# Designing a nanobody against a peptidase C39 domain-containing protein

The nanobody covers a lysine-rich surface of its target, a peptidase C39 domain-containing protein, where the N-terminal loop lies alongside neighbouring strands and a second loop.

Target sequence: MFQKKVHYVSQLGSMDCGIACLTMILNYYGCKSDIVDIGAEIQIGRDGMTLAQMKKIAEKHGFKFAAYQYNHEEKNLIEYLPAILCNDSHYVVVDKTKKKGKYILFDPANGRRVVDFLELRNGYKDISCVRYSK

Starting nanobody: QVQLQESGGGSVQAGGSLKLSCAASGRTISEYDIGWFRQAPGQDREFVATISWDGIINYADSVKGRFTISRDNAKNTGYLQMNSLKPEDTAVYYCAAKYTDYETDKPDPTYWGQGTQVTVSS

Here is the predicted structure of the unmutated complex.
């Protein structure tokens, strides 16, 4: 089995970043669902998708979803990639690249870009969200 | 652009060992994942082992503990050490290389060697 890749999913509306990130992670682990299918499973409020809602959908698809604190240590983050990161208003997916210290950021609103760890540390909380099978 | 050539196959008795090599040319393989696959007559090609460009290793359950995949990027070569061989390990063994990249405009094909026969007699 060769190494898998995250495939970018754009958000459909301004409140859909969480649904898009979850769709990217579910598809990485083998669910063949698009953002419309995932979005139909839940009603999100005006503040967007919560982590509890992400967990509920992931578990419905037979996968474990948990949030892990990585304490802003790069080595701890790497263990959980690809992962969902968040700030107060937004969700993104992050994975490692072939270049040490460089990460690919999948922003459902703005596309893909390569960032260093300092950008992740400064822009997002020290909690990463991963999806995995039991 | 990557050419792979397997060597080290042959015939051994059950319990024996063989070491397969996968020599790459055309490009350096340090950024490629390397894999070994095998195919017995009348069967589909099956996964044996992979080693990623950053050193992550995976084995098929049927070979775990008996086979060891490795790579030497300086020699542009991948290896499969096969110990405690069984008649059911008899197959043509293929080396594969894949360049996995997040650049959306680049294809990421799998390159295959020609295969080397491994025969394990009881």
């Amino acid at each position: 089995m060769f190494q898998k890749k995250v495939h970018y999913v754009s958000q459909l509306g301004s409140m859909d970043c969480g649904i898009a990130c979850l769709t990217m992670i579910l598809n990485y682990y083998g669910c063949k669902s698009d953002i419309v299918d995932i979005g139909a499973e839940i009603q999100i409020g005006r503040d967007g998708m919560t982590l509890a809602q992400m967990k509920k959908i992931a578990e419905k698809h037979g996968f474990k979803f948990a949030a892990y604190q990585y304490n802003h240590e790069e080595k701890n983050l790497i263990e959980y990639l690809p992962a969902i990161l968040c700030n107060d208003s937004h969700y993104v997916v992050v994975d490692k690249t072939k270049k040490k210290g460089k990460y690919i950021l999948f922003d459902p609103a703005n596309g893909r870009r390569v960032v260093d760890f300092l950008e992740l540390r400064n822009g997002y909380k020290d909690i990463s969200c991963v999806r995995y099978s039991k | 652009q990557v050419q792979l050539q397997e060597s080290g196959g042959g015939s051994v008795q059950a319990g024996g060992s063989l070491k397969l090599s996968c020599a790459a040319s055309g490009r350096t393989i340090s950024e490629y994942d390397i894999g070994w696959f095998r195919q017995a007559p009348g069967q589909d090609r099956e996964f044996v082992a992979t080693i990623s460009w950053d050193g992550i290793i995976n084995y098929a359950d049927s070979v775990k503990g008996r086979f060891t995949i490795s790579r030497d990027n300086a020699k542009n070569t991948g290896y499969l050490q096969m110990n405690s061989l069984k008649p059911e390990d008899t197959a043509v063994y293929y080396c594969a290389a894949k360049y996995t990249d997040y650049e959306t405009d680049k294809p990421d094909p799998t390159y295959w060697g020609q295969g080397t026969q491994v025969t394990v007699s009881s």

Numbering is sequential along each chain, with no antibody scheme applied. All structures and binding effects here are computed, not measured in a laboratory. Each step is compared with the working design, the best so far.

## Step 1: D54E

What does a longer acid do in CDR2?

Prediction: D54E performs about the same in silico and is not kept. Both acids form a salt bridge with target K96. Glutamate adds a hydrogen bond to target Q3, while binder W53 loses contact with target T97, so the changes may cancel.

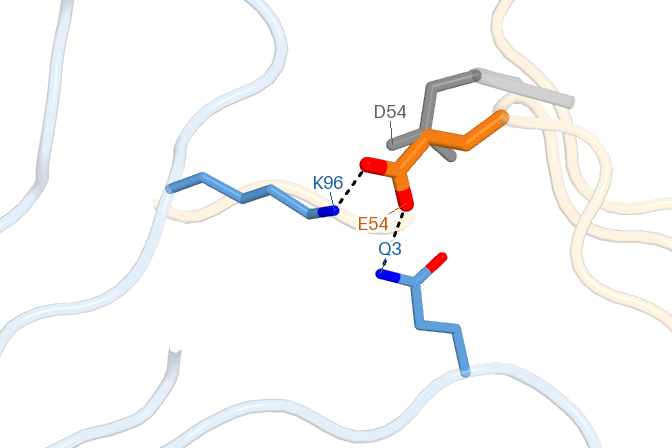
D54E, with the old side chain gray, the new one orange, and target Q3 and K96 blue. Throughout, dashed lines are the polar contacts of just the one model drawn; the text follows the consensus of the predictions, so the two can differ.

## Step 2: S52T

Does an extra methyl group in CDR2 matter?

Prediction: S52T is about as likely to bind, by the model, so serine stays. Either residue only grazes target Q3, and a new backbone hydrogen bond from binder T104 to target K5 brings no evident benefit.

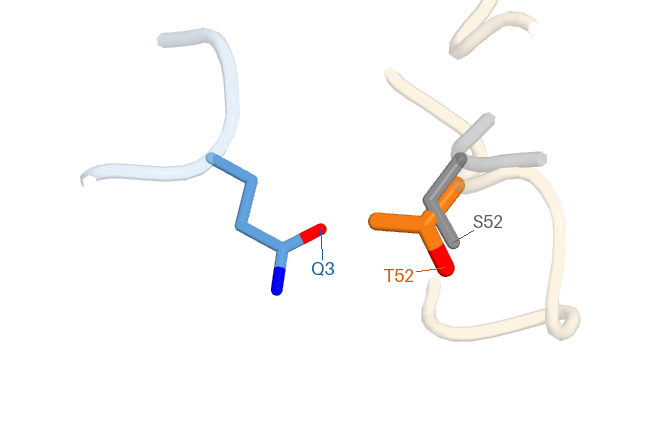
S52T beside target Q3.

## Step 3: G35W

What happens when a CDR1 glycine becomes tryptophan?

Prediction: G35W underperforms in silico and is dropped. Glycine just reaches target F2, and the variant cannot be placed reliably. A bulky ring probably crowds the space that F2 occupies.

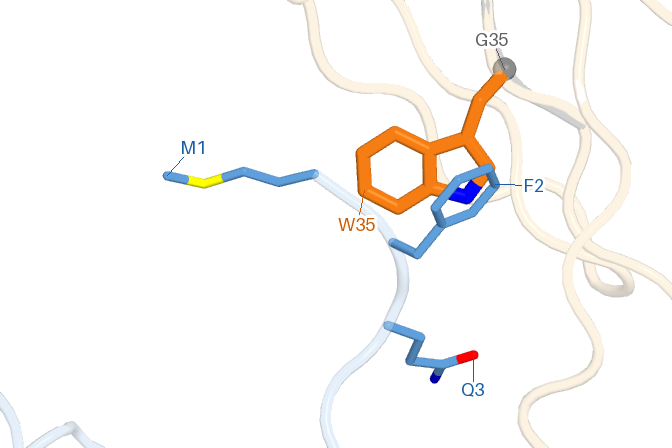
G35W laid onto the earlier pose, with target M1, F2 and Q3.

## Step 4: W53L/K98S

How do smaller side chains in CDR2 and CDR3 fare?

Prediction: The pair is less likely to bind, by the model, and is set aside. Binder W53 rests against target T97 and K98, and the binder's own K98 against target F2. Either swap might remove useful packing, but the new pose is uncertain.

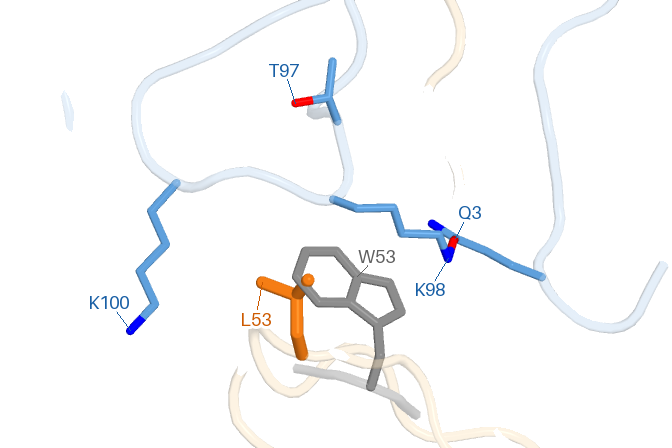
W53L with target Q3, T97, K98 and K100.

## Step 5: D33S/W53F

What about serine in CDR1 with a smaller ring in CDR2?

Prediction: In silico, D33S/W53F underperforms and is discarded. Binder D33 lies against target F2, and binder W53 against target T97 and K98. The variant has no dependable pose, and neither swap can be singled out.

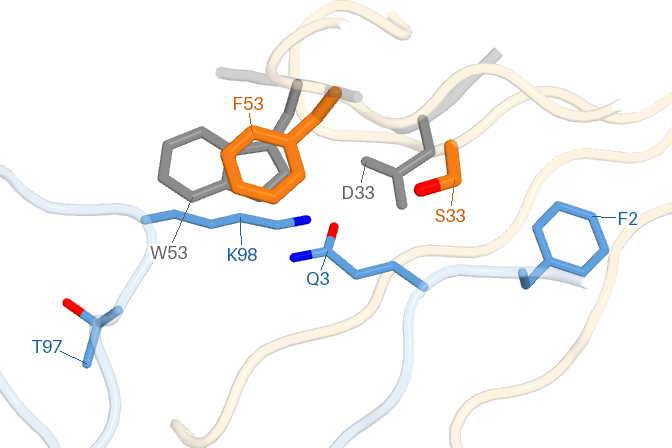
D33S/W53F with target F2, Q3, T97 and K98.

## Step 6: D101N

What follows when a CDR3 acid becomes a neutral amide?

Prediction: D101N outperforms in silico and becomes the working design. Its backbone hydrogen bond to target K5 persists while its surroundings adjust. Binder T104 and D105 gain hydrogen bonds to target K5 and H7 respectively, and binder W53 meets target K96, though binder Y102 loses its contacts with target V6 and its hydrogen bond to target D95. The amide may let CDR3 settle more favorably along the target's N-terminal loop.

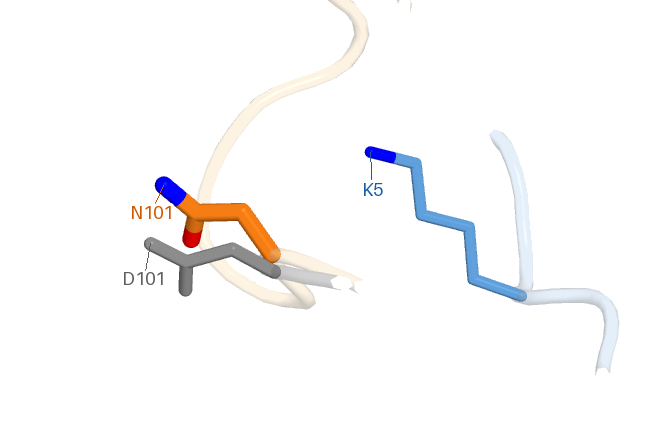
D101N beside target K5.

## Step 7: W53D

How does an acid do in place of the CDR2 tryptophan?

Prediction: W53D is far less likely to bind, by the model, and is not adopted. Packing against target K96, T97 and K98 gives way to a salt bridge with that K98, which also loses contacts with binder E31 and T100. Binder Y102 recovers its earlier bonds, but binder D105 loses its bond to target H7. In this setting, the salt bridge apparently cannot cover the losses.

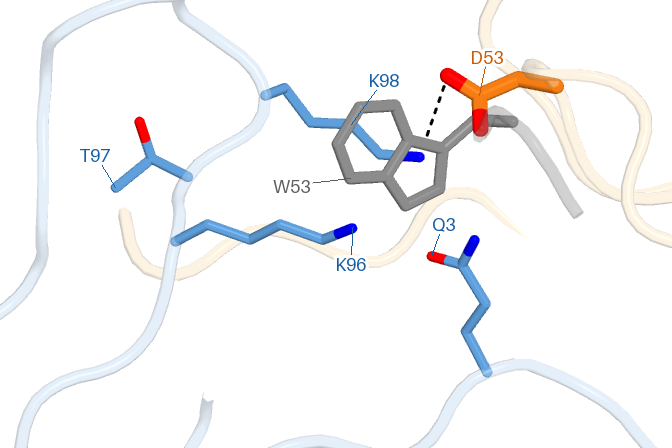
W53D with target Q3, K96, T97 and K98.

## Step 8: D33Q/Y99W

What do larger side chains do in CDR1 and CDR3?

Prediction: This pair underperforms heavily in silico and is dropped. Binder Q33 keeps the contacts with target F2 and Q3 and adds a hydrogen bond to the Q3 backbone, but binder W99 only brushes target K98, where tyrosine sits snugly. The pose shifts and bonds to target H7 and K5 disappear, which may outweigh the gain.

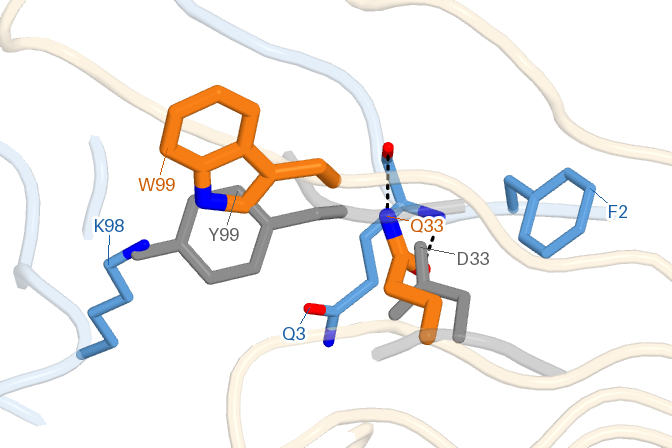
D33Q/Y99W with target F2, Q3 and K98.

## Step 9: A96D

What is the effect of a charge at the base of CDR3?

Prediction: By the model, A96D is much less likely to bind, so alanine stays. Its methyl group touches target F2, and the variant has no trustworthy pose. Burying a carboxylate beside that nonpolar ring is probably costly.

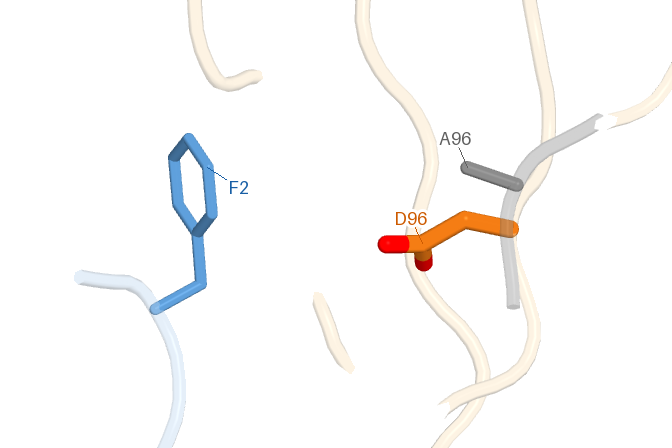
A96D beside target F2.

## Step 10: W53L/A96P

How does leucine in CDR2 combine with proline in CDR3?

Prediction: The combination underperforms by a wide margin in silico and is discarded. It alters residues that touch target K96, T97 and K98 (binder W53) and target F2 (binder A96). Proline might distort the backbone and leucine might cover less surface, but the new contacts cannot be established.

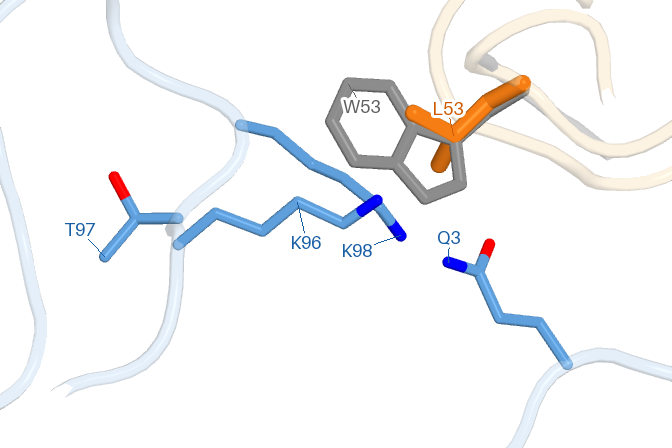
W53L laid onto the earlier pose, with target Q3, K96, T97 and K98.

## Step 11: E103D

Does shortening a CDR3 acid matter?

Prediction: E103D is far less likely to bind, by the model, and is not kept. Glutamate lies across target I104 and V114, whereas aspartate only skims target R112. Bonds to target H7 and K5 also go, although binder Y102 regains those to target V6 and D95. With charge unchanged, reach seems to be what counts.

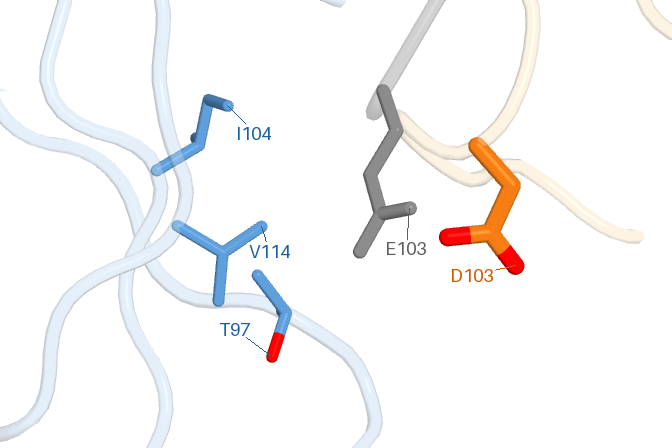
E103D with target T97, I104 and V114.

## Step 12: D108N

What does an amide do late in CDR3?

Prediction: D108N strongly underperforms in silico, so aspartate remains. It forms a salt bridge with target K5, and the variant cannot be positioned with confidence. Because asparagine is similar in size, the missing charge is the likely cause.

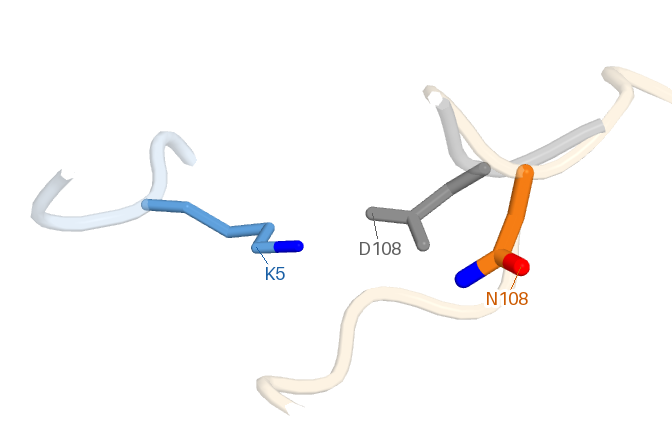
D108N beside target K5.

## Step 13: T100I

What if a CDR3 threonine becomes isoleucine?

Prediction: T100I is more likely to bind, by the model, and is carried forward. Isoleucine keeps the packing against target K5 and the backbone hydrogen bond to target K98, and also reaches target Q3. Being branched like threonine but larger, it plausibly adds nonpolar contact without disturbing the loop.

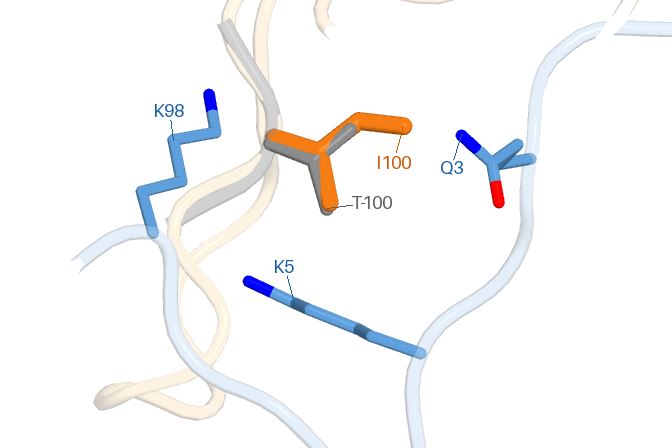
T100I with target Q3, K5 and K98.

## Step 14: G35R/N101D

How does arginine in CDR1 fare with aspartate restored in CDR3?

Prediction: In silico, the pair underperforms severely and is set aside. Binder G35 sits close to target F2, and the binder N101 backbone bonds to target K5. No clear pose emerges, so crowding near F2, the restored charge or both could be responsible.

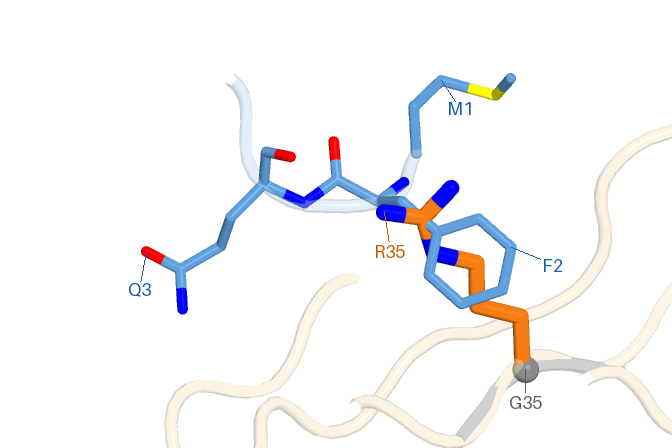
G35R laid onto the earlier pose, with target M1, F2 and Q3.

## Step 15: Y102F

What happens when a CDR3 tyrosine loses its hydroxyl?

Prediction: Y102F is roughly level in silico, and tyrosine stays. Both rings lie against target K5, K96, T97 and K98, suggesting that the hydroxyl contributes little in this design.

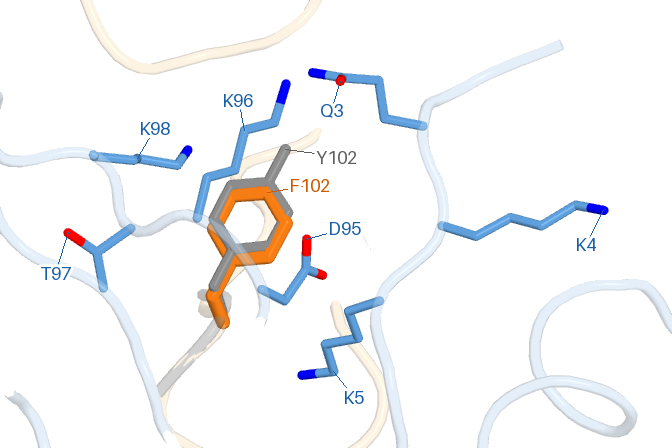
Y102F with target residues including K5, K96, T97 and K98.

## Step 16: W53D/K106E

What comes of adding acids to CDR2 and CDR3 together?

Prediction: W53D/K106E outperforms the working design in silico and replaces it. Binder D53 trades packing against target K98 for a salt bridge, and binder E106 retains the backbone hydrogen bond to target K5. Binder D33 and I56 gain contacts with target Q3, while binder I100 loses its bond to target K98.

Replacing lysine with glutamate may suit this positively charged surface. Still, W53D alone fares far worse in step 7, before T100I is present, and K106E is never tried alone, so neither swap can take the credit.

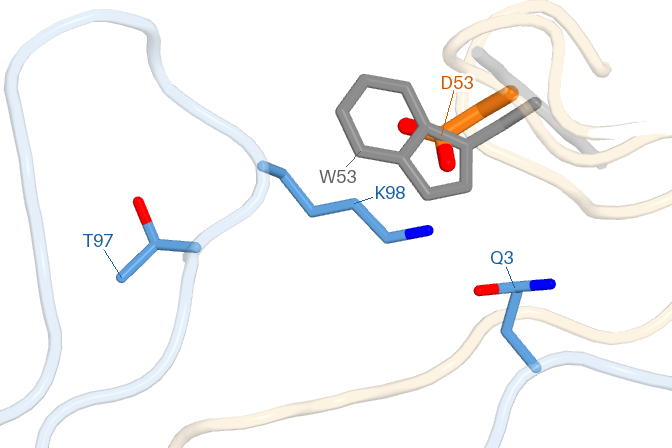
W53D with target Q3, T97 and K98.

## Step 17: N101D

What does restoring this CDR3 aspartate do by itself?

Prediction: N101D makes the nanobody much less likely to bind, by the model, so asparagine stays. The variant has no reliable pose. Both residues make the backbone bond to target K5 in step 6, so that contact does not explain the preference, but the two steps agree in favoring the amide.

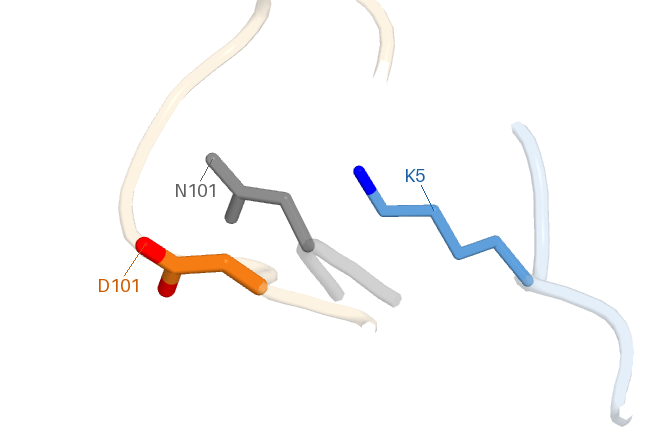
N101D beside target K5.

## What this target wants

The best design comes from step 16 and carries W53D/T100I/D101N/K106E. It far outperforms the starting nanobody in silico, and its interface is predicted with confidence.

Final nanobody: QVQLQESGGGSVQAGGSLKLSCAASGRTISEYDIGWFRQAPGQDREFVATISDDGIINYADSVKGRFTISRDNAKNTGYLQMNSLKPEDTAVYYCAAKYINYETDEPDPTYWGQGTQVTVSS

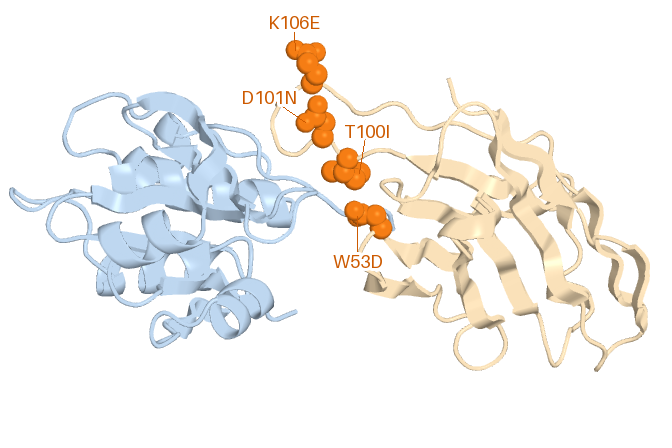
The final complex, with the target pale blue, the binder pale orange and the side chains that differ from the start as orange spheres.

The predictions favor preserving the pocket around target F2, lined by binder D33, F37, T50, A96, K98 and T110. Keep binder G35 and A96 small, avoiding bulk at the first and an acid at the second.

They also favor acids facing the target's lysines: binder D108 for K5, and aspartate or glutamate at binder position 54 for K96. Binder D53 pairs with target K98, but is favored only in the design that also has I100 and E106.

Within CDR3, the model prefers nonpolar I100, an aromatic ring at 102, and the reach of E103 toward target I104 and V114, while the loop's backbone holds target K5. Negative charge is not favored everywhere, even on this lysine-rich surface: binder position 101 is predicted to do better as neutral asparagine.